Side-chain changes in a nanobody modelled against a Thermobacillus protein

The target was a NIPSNAP domain-containing protein from Thermobacillus, possibly a single domain of it.

Target sequence: MFICFAEYRIAEENRERYLELMARLRPSYPMVYLYEGTDQPGLFVEVWEAGTREEAERLRAMRLAPDSPWNPVNRLASGTVRMWMFHSV

Starting nanobody, the binder, numbered sequentially along the chain: QVQLQESGGGLVQAGGSLRLSCVASGRTLSIGNMVWFRQAPGKERKFVAAIGWSRTKYAESVKGRFTISRDNAKNTVHLQMNSLKPEDTAVYYCHSFDVDDYKIYWGKGTQVTVSS

In silico complex, binder last:
Amino acid sequence: MFICFAEYRIAEENRERYLELMARLRPSYPMVYLYEGTDQPGLFVEVWEAGTREEAERLRAMRLAPDSPWNPVNRLASGTVRMWMFHSV
Amino acid sequence: QVQLQESGGGLVQAGGSLRLSCVASGRTLSIGNMVWFRQAPGKERKFVAAIGWSRTKYAESVKGRFTISRDNAKNTVHLQMNSLKPEDTAVYYCHSFDVDDYKIYWGKGTQVTVSS
Repeated sequence: MFICFAEYRIAEENRERYLELMARLRPSYPMVYLYEGTDQPGLFVEVWEAGTREEAERLRAMRLAPDSPWNPVNRLASGTVRMWMFHSV
Repeated sequence: QVQLQESGGGLVQAGGSLRLSCVASGRTLSIGNMVWFRQAPGKERKFVAAIGWSRTKYAESVKGRFTISRDNAKNTVHLQMNSLKPEDTAVYYCHSFDVDDYKIYWGKGTQVTVSS
């Protein structure tokens, strides 16, 4: 199994818009899990699960693409959103 | 192009059970990204259940009554619906995200009618 991992901050003034956007997006993307830092309010982690390396690469490419339905998430985040790939051991 | 076909809907009395199936055909890298939505007359589509690679997700209104499962060999996802209520009456749609073209595909829907 593979995952794509992203970590970014959402400023407090954007928090409500961000959570509303994520609530609209996530029901159609069951491979996505969202977390907030237990001791770091405003720090968010996305975990995207994939069955193959190729699927993980395509999910990452889609998530970061300018024409993706997820691109508005990038505009709410502080800085540039990057994604890293990992596999189970 | 992905095509999705639902089956297994019908008329059932309250307290009864139905088993829906969604068969995917065409090019897809992951059948595990299947979602069931339902739409009652005059209402918007609402999330019911989803199956990912490692976990399932359920709407609160169906937890404990519905079970989603996958048969990867047949490119099929099932929704076992037990203890059905009149409020479960809707057209049930499956949909999937295709990682090859980044589009969401919908089935045609299957009618579930639960009589009191």

All structures and binding outcomes described here were computed rather than measured.

The first trial changed the binder's asparagine 33 to histidine, histidine 95 to tyrosine and tyrosine 102 to phenylalanine, and predicted binding fell sharply from that of the starting design. The pose shifted. In CDR1, His33 traded packing on target Pro30 and Met31 for a hydrogen bond to the Glu49 backbone. In CDR3, Phe102 left target Arg58 for a patch including Trp48 and Trp70, and Tyr95 bonded to the target backbone. These gains apparently did not repay the rearrangement, which separated framework Phe37 from target Pro27.

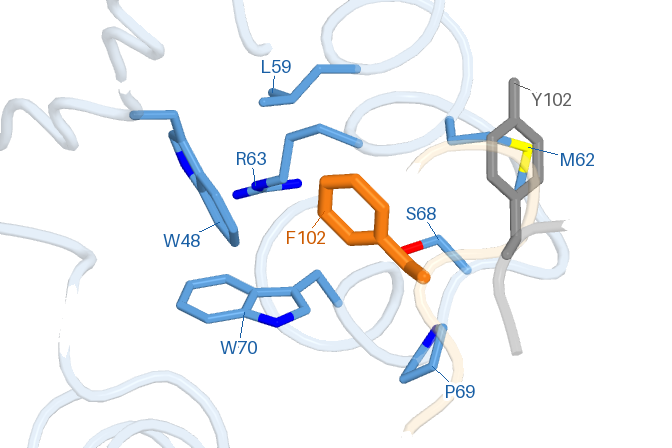
Tyrosine 102 to phenylalanine near target Trp48, Met62 and Trp70, with the old side chain gray, the new one orange and target residues blue. Dashes in these pictures mark polar contacts in a single prediction; the text counts only contacts that most of the models share.

With serine 30 changed to lysine, lysine 57 to valine and valine 99 to tyrosine, affinity was expected to decrease greatly. Position 30 lost its hydrogen bond to target Glu55, and Tyr99 lacked valine's packing on target Arg58. In CDR2, Lys57 had reached the backbone of target Val32 and lain against Tyr33, whereas the short valine made no lasting contact.

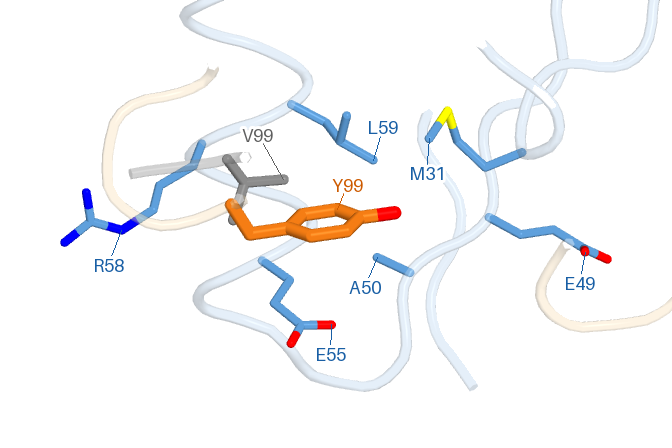
Valine 99 to tyrosine beside target Glu55, Arg58 and Leu59.

The variant carrying serine 30 to aspartate, isoleucine 51 to phenylalanine and valine 99 to tryptophan performed worse in the model than the running best, still the starting design. Asp30 replaced a hydrogen bond to target Glu55 with a probably repulsive negative charge. Trp99 covered target Arg58 and Leu59 but lost Glu55, while position 51 remained at the margin of the interface.

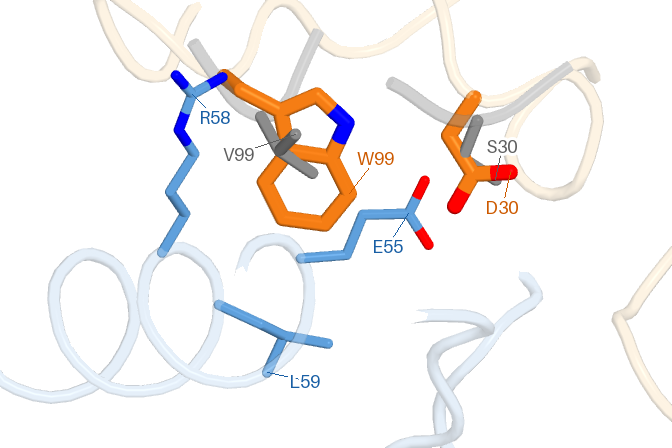
Valine 99 to tryptophan and serine 30 to aspartate, with target Glu55, Arg58 and Leu59.

Changing tryptophan 53 to leucine, aspartate 100 to phenylalanine and tyrosine 102 to arginine gave a binder predicted to be stronger, and this became the running best. Leu53 kept the packing on target Glu49 and Ala50 but gave up Gly51 and Glu55. Phe100 exchanged a salt bridge with target Arg58 for packing along the helix at Glu54, Glu55 and Arg58, whose aliphatic stems can support a ring. Arg102 formed a salt bridge with target Asp67. The three contributions could not be separated.

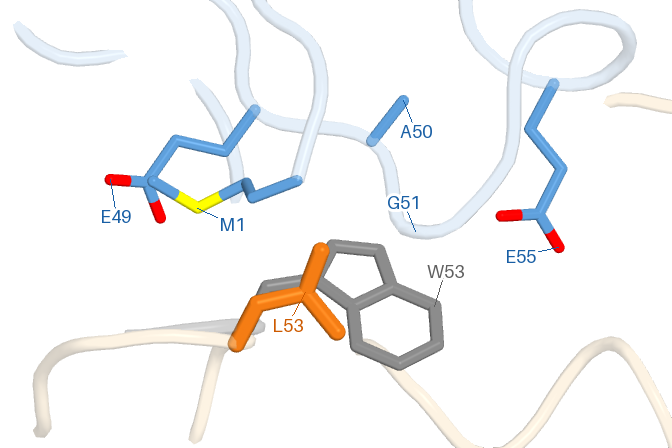
Tryptophan 53 to leucine beside target Glu49, Ala50, Gly51 and Glu55.

The model suggested that changing alanine 50 to valine and leucine 53 to valine severely hindered recognition of the target. Val50 still rested on target Pro30, and Val53 added contacts with target Met1 and Gly51. However, framework Phe47 lost target Pro27, and binder Lys57 lost its bond to the Val32 backbone. The two β-branched side chains may have disturbed the seating of CDR2.

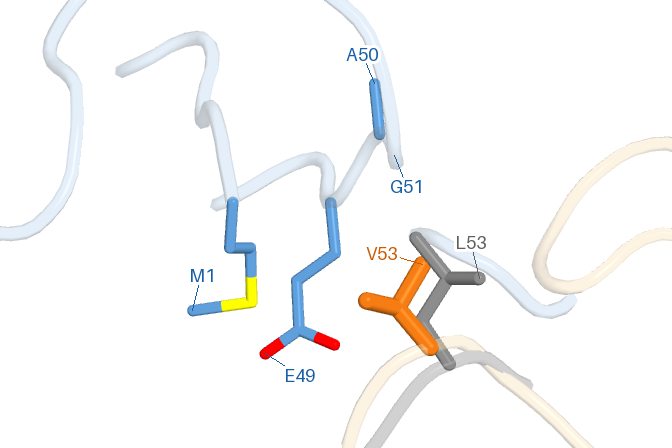
Leucine 53 to valine among target Met1, Glu49, Ala50 and Gly51.

For methionine 34 to tryptophan with isoleucine 104 to phenylalanine, the predicted direction of binding was downward. Trp34 only grazed target Pro30, while Phe104 packed on target Ser28 and Tyr29, which isoleucine had scarcely reached. The contacts did not explain the decline, although position 34 usually faces the nanobody core, where tryptophan may fit poorly.

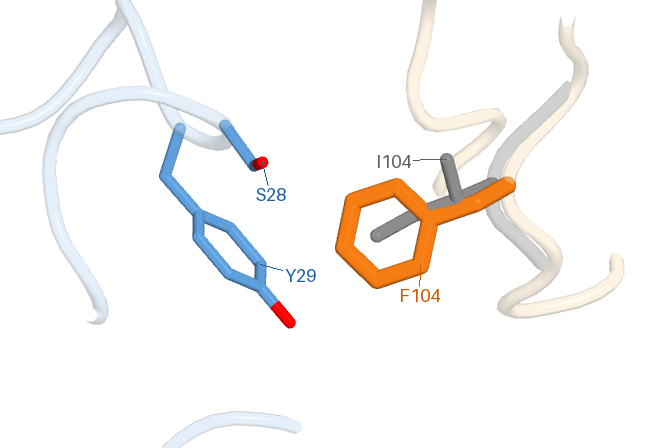
Isoleucine 104 to phenylalanine beside target Ser28 and Tyr29.

On changing valine 35 to tyrosine, leucine 53 to arginine and serine 54 to asparagine, expected affinity dropped steeply. The model could not place this variant reliably. The binder's Val35 had packed on target Pro30, Leu53 on Glu49 and Ala50, and Ser54 had hydrogen-bonded to Glu49. All three replacements were larger, so crowding was a plausible cause.

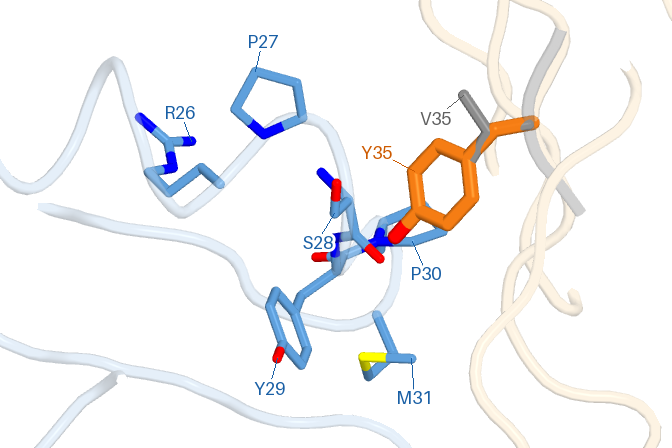
Valine 35 to tyrosine, laid onto the earlier design's pose, near target Pro27, Ser28 and Pro30.

The combination of leucine 53 to arginine, phenylalanine 97 to tryptophan and phenylalanine 100 to asparagine performed far worse than the running best in the prediction. Arg53 left target Glu49 and formed a salt bridge with Glu55, and Trp97 added target Leu59 to its contacts with Tyr29 and Met62. Asn100 hydrogen-bonded to target Arg58 but surrendered the ring's packing along the helix, which exposed polar bonds may have been unable to replace.

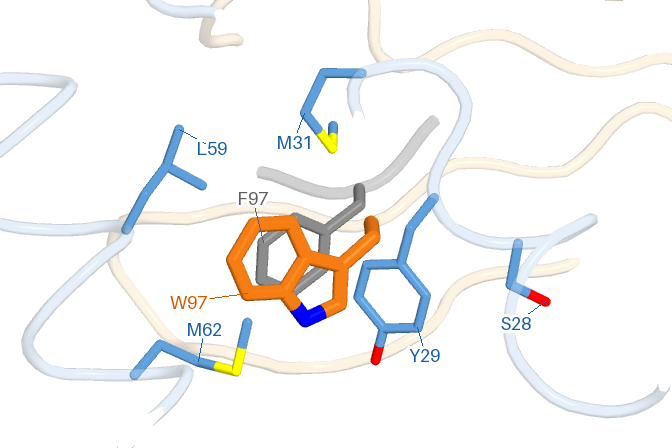
Phenylalanine 97 to tryptophan among target Tyr29, Leu59 and Met62.

Versus the running best, the variant with valine 35 to aspartate, arginine 55 to glutamine and arginine 102 to glutamate was probably the weaker binder. Gln55 preserved arginine's contacts with target Tyr33 and Tyr35. Glu102 stayed on target Met62 but could not pair with Asp67, and Asp35 set a charge against the nonpolar target Pro30, likely at a cost in desolvation. The binder's Phe47 and Ala50 also lost their packing on the target prolines.

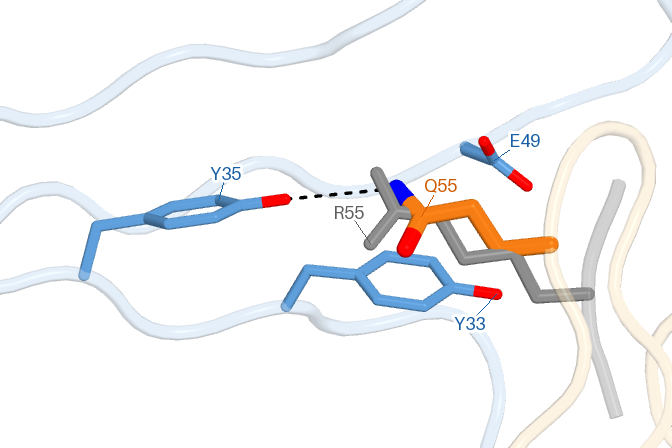
Arginine 55 to glutamine with target Tyr33, Tyr35 and Glu49.

According to the model, phenylalanine 97 to tyrosine together with isoleucine 104 to histidine enhanced recognition, and both changes were carried forward. Tyr97 retained the aromatic packing on target Tyr29 and Met62. His104 packed on and hydrogen-bonded to Tyr29, which isoleucine had only brushed. A ring able to form a polar bond plausibly suited this tyrosine, outweighing the loss of binder His95's hydrogen bond to target Ser28.

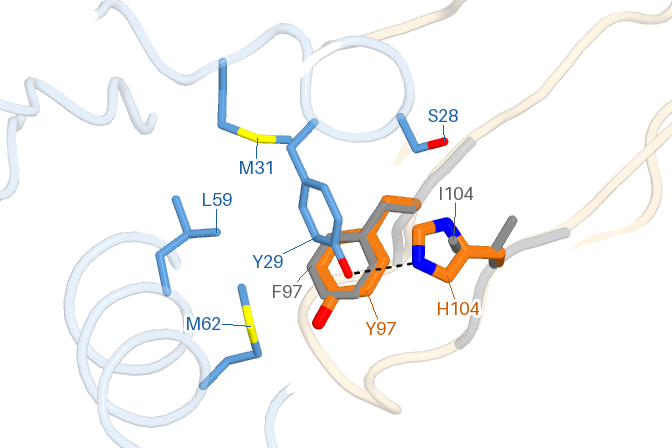
Phenylalanine 97 to tyrosine and isoleucine 104 to histidine, with target Ser28, Tyr29 and Met62.

The next trial changed leucine 29 to proline, leucine 53 to phenylalanine and phenylalanine 100 to valine, and computed binding moved downward. Pro29 hardly met the target, and Phe53 added target Gly51. Val100 held only Arg58 of the three target residues the ring had covered, and neighbouring Val99 lost target Glu55, suggesting that CDR3 had loosened on the helix.

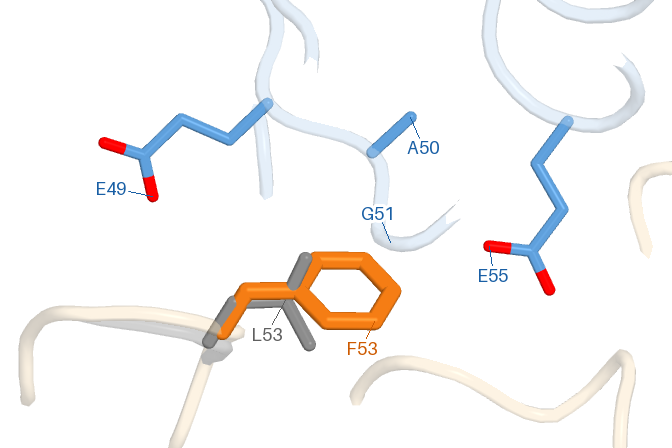
Leucine 53 to phenylalanine beside target Glu49, Ala50 and Gly51.

When asparagine 33 was changed to aspartate, lysine 57 to aspartate and tyrosine 97 to valine, affinity was predicted to fall heavily. No dependable pose emerged. The changes put a charge where Asn33 had met target Pro30 and Met31, removed the amine that bonded to the target backbone, and took the ring away from target Tyr29 and Met62. Any of these could have been responsible.

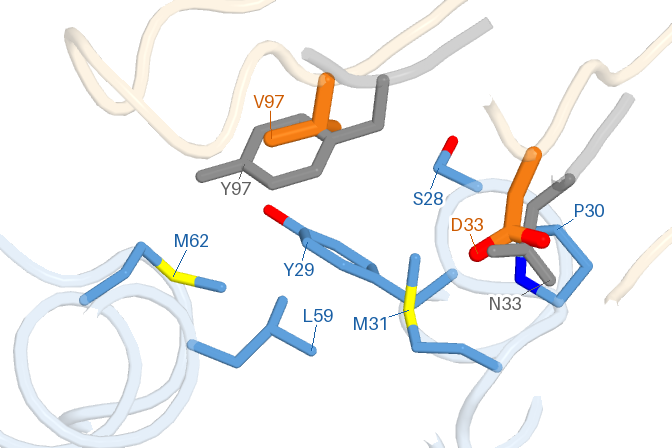
Tyrosine 97 to valine and asparagine 33 to aspartate, with target Tyr29, Pro30, Met31 and Met62.

A variant combining alanine 50 to valine, tyrosine 97 to asparagine and arginine 102 to tyrosine fared much worse in the model than the running best. Its position on the target was also uncertain. Ala50 had touched target Pro30, and Tyr97 and Arg102 had both packed on target Met62. Tyrosine had occupied position 102 at the start, so suspicion fell more on the lost ring at 97 and the added bulk at 50.

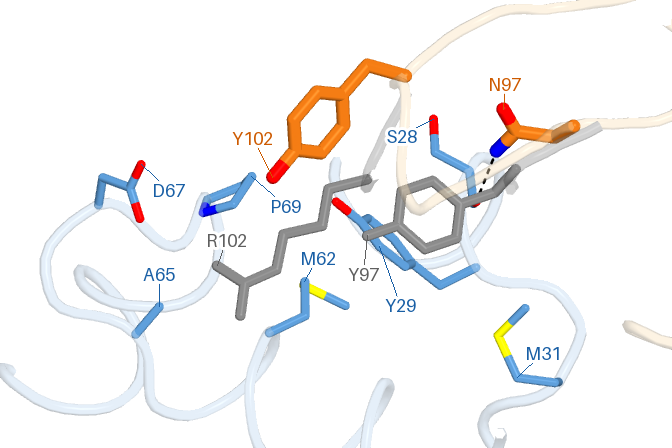
Tyrosine 97 to asparagine and arginine 102 to tyrosine, near target Tyr29, Met62 and Asp67.

With serine 30 to glycine, glycine 32 to leucine and asparagine 33 to glycine, the nanobody was predicted to be the stronger binder and became the running best. Leu32 packed on target Met31, Ala50, Glu55 and Leu59, a largely nonpolar site with which glycine had made no stable contact. Gly33 gave up asparagine's packing on target Pro30 and Met31, and Gly30 only skimmed Glu55. The glycines may have let CDR1 seat the leucine. Binder Arg55 also gained a salt bridge with target Glu49.

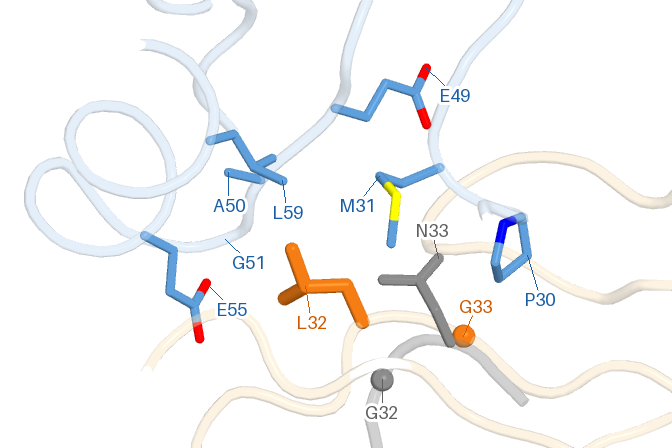
Glycine 32 to leucine and asparagine 33 to glycine, with target Pro30, Met31, Ala50, Glu55 and Leu59.

Modelling indicated that tyrosine 97 to aspartate, valine 99 to alanine and arginine 102 to lysine greatly hindered recognition. The complex could not be modelled with confidence. Tyr97 and Arg102 had covered target Met62, and Val99 had lain on target Glu55, Arg58 and Leu59. Shrinking these side chains and bringing a carboxylate to Tyr29 and Met62 probably stripped CDR3 of much of its nonpolar hold.

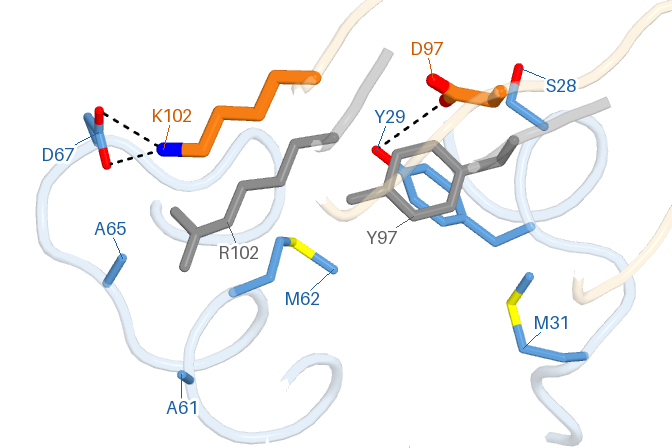
Tyrosine 97 to aspartate and arginine 102 to lysine, near target Tyr29, Met62 and Asp67.

For histidine 95 to lysine with arginine 102 to phenylalanine, predicted binding was essentially unchanged, and the running best was retained. Lys95 kept the packing on target Ser28 and added a hydrogen bond to it. Arg102, by then no longer paired with target Asp67, had packed only on Met62, and phenylalanine covered both this residue and Arg58. The extra contacts brought no evident benefit, but a positive charge at 102 appeared dispensable.

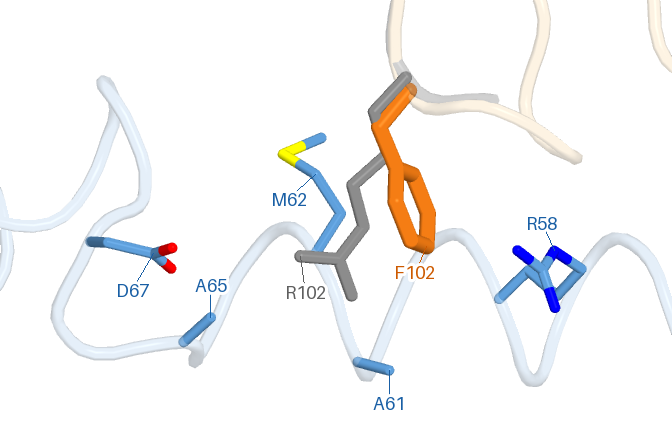
Arginine 102 to phenylalanine beside target Arg58, Met62 and Asp67.

Once leucine 32 was changed to aspartate, glycine 33 to threonine and serine 54 to alanine, expected affinity decreased sharply. Asp32 abandoned the leucine's packing and brought a negative charge close to target Glu55, while Ala54 lost serine's hydrogen bonds to target Glu49. Thr33 packed on target Pro30 and Met31, evidently too little to compensate.

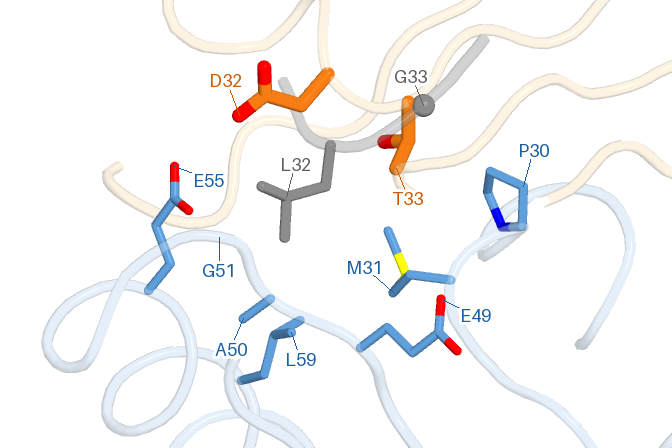
Leucine 32 to aspartate and glycine 33 to threonine, with target Pro30, Met31, Glu55 and Leu59.

Changing glycine 33 to alanine and lysine 57 to arginine gave a variant computed to perform far worse than the running best. Ala33 packed on target Pro30, although its methyl group may have restricted the loop. Arg57 remained near the like-charged target Arg26 yet lost both the bond to the Val32 backbone and the packing on Tyr33. Positive charge alone therefore seemed insufficient to reproduce lysine's contacts.

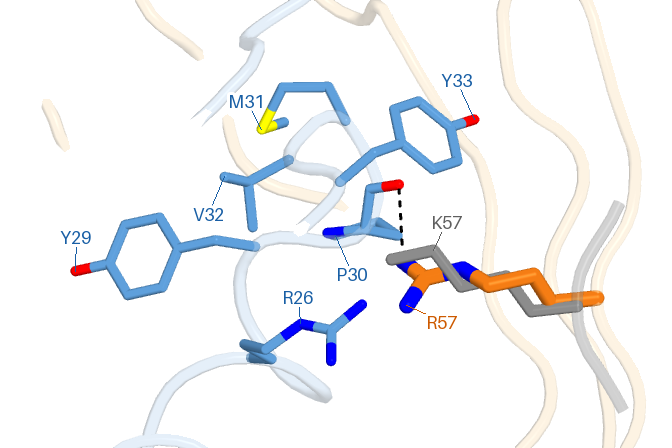
Lysine 57 to arginine near target Arg26, Val32 and Tyr33.

The best design overall combined the changes of the fourth, tenth and fourteenth trials. It was predicted to bind far better than the starting nanobody, with a confidently modelled interface.

Final sequence: QVQLQESGGGLVQAGGSLRLSCVASGRTLGILGMVWFRQAPGKERKFVAAIGLSRTKYAESVKGRFTISRDNAKNTVHLQMNSLKPEDTAVYYCHSYDVFDRKHYWGKGTQVTVSS

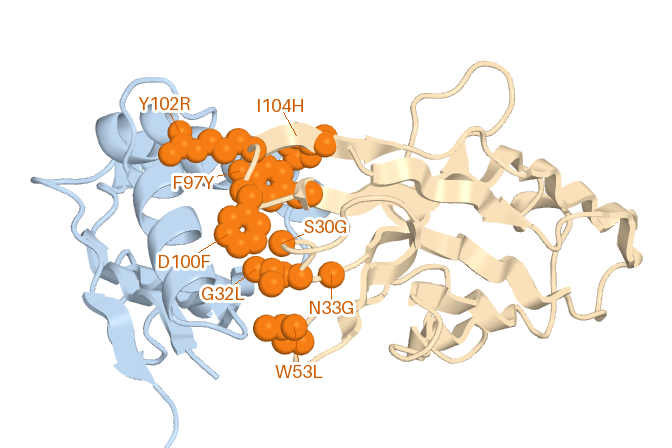
The final complex, with the target pale blue, the binder pale orange and side chains that differ from the start as orange spheres.

Since changes were always made in groups, the preferences of single positions remained inferences. The predictions favored nonpolar coverage of the target helix: binder Leu32 between target Met31, Ala50 and Leu59, a compact Val99 on Glu55, Arg58 and Leu59, and Phe100 along Glu54, Glu55 and Arg58. They also favored phenylalanine or tyrosine at binder position 97 against target Tyr29 and Met62, with His104 hydrogen-bonded to Tyr29. Positions 95 and 102 appeared more tolerant, accepting lysine and phenylalanine together.

In CDR2, the predictions favored Leu53 on target Glu49 and Ala50, Ser54 and Arg55 as polar partners for Glu49, and Lys57 reaching the Val32 backbone and Tyr33. Binder Phe37 and Phe47 rested on target Pro27, while target Pro30 was best met by the binder's small Gly33, Val35 and Ala50. The modelled outcomes argued against added bulk around Pro30, acidic residues at binder positions 30 and 32 near target Glu55, large aromatics at 99, loss of the ring at 97 or 100, and replacement of Lys57.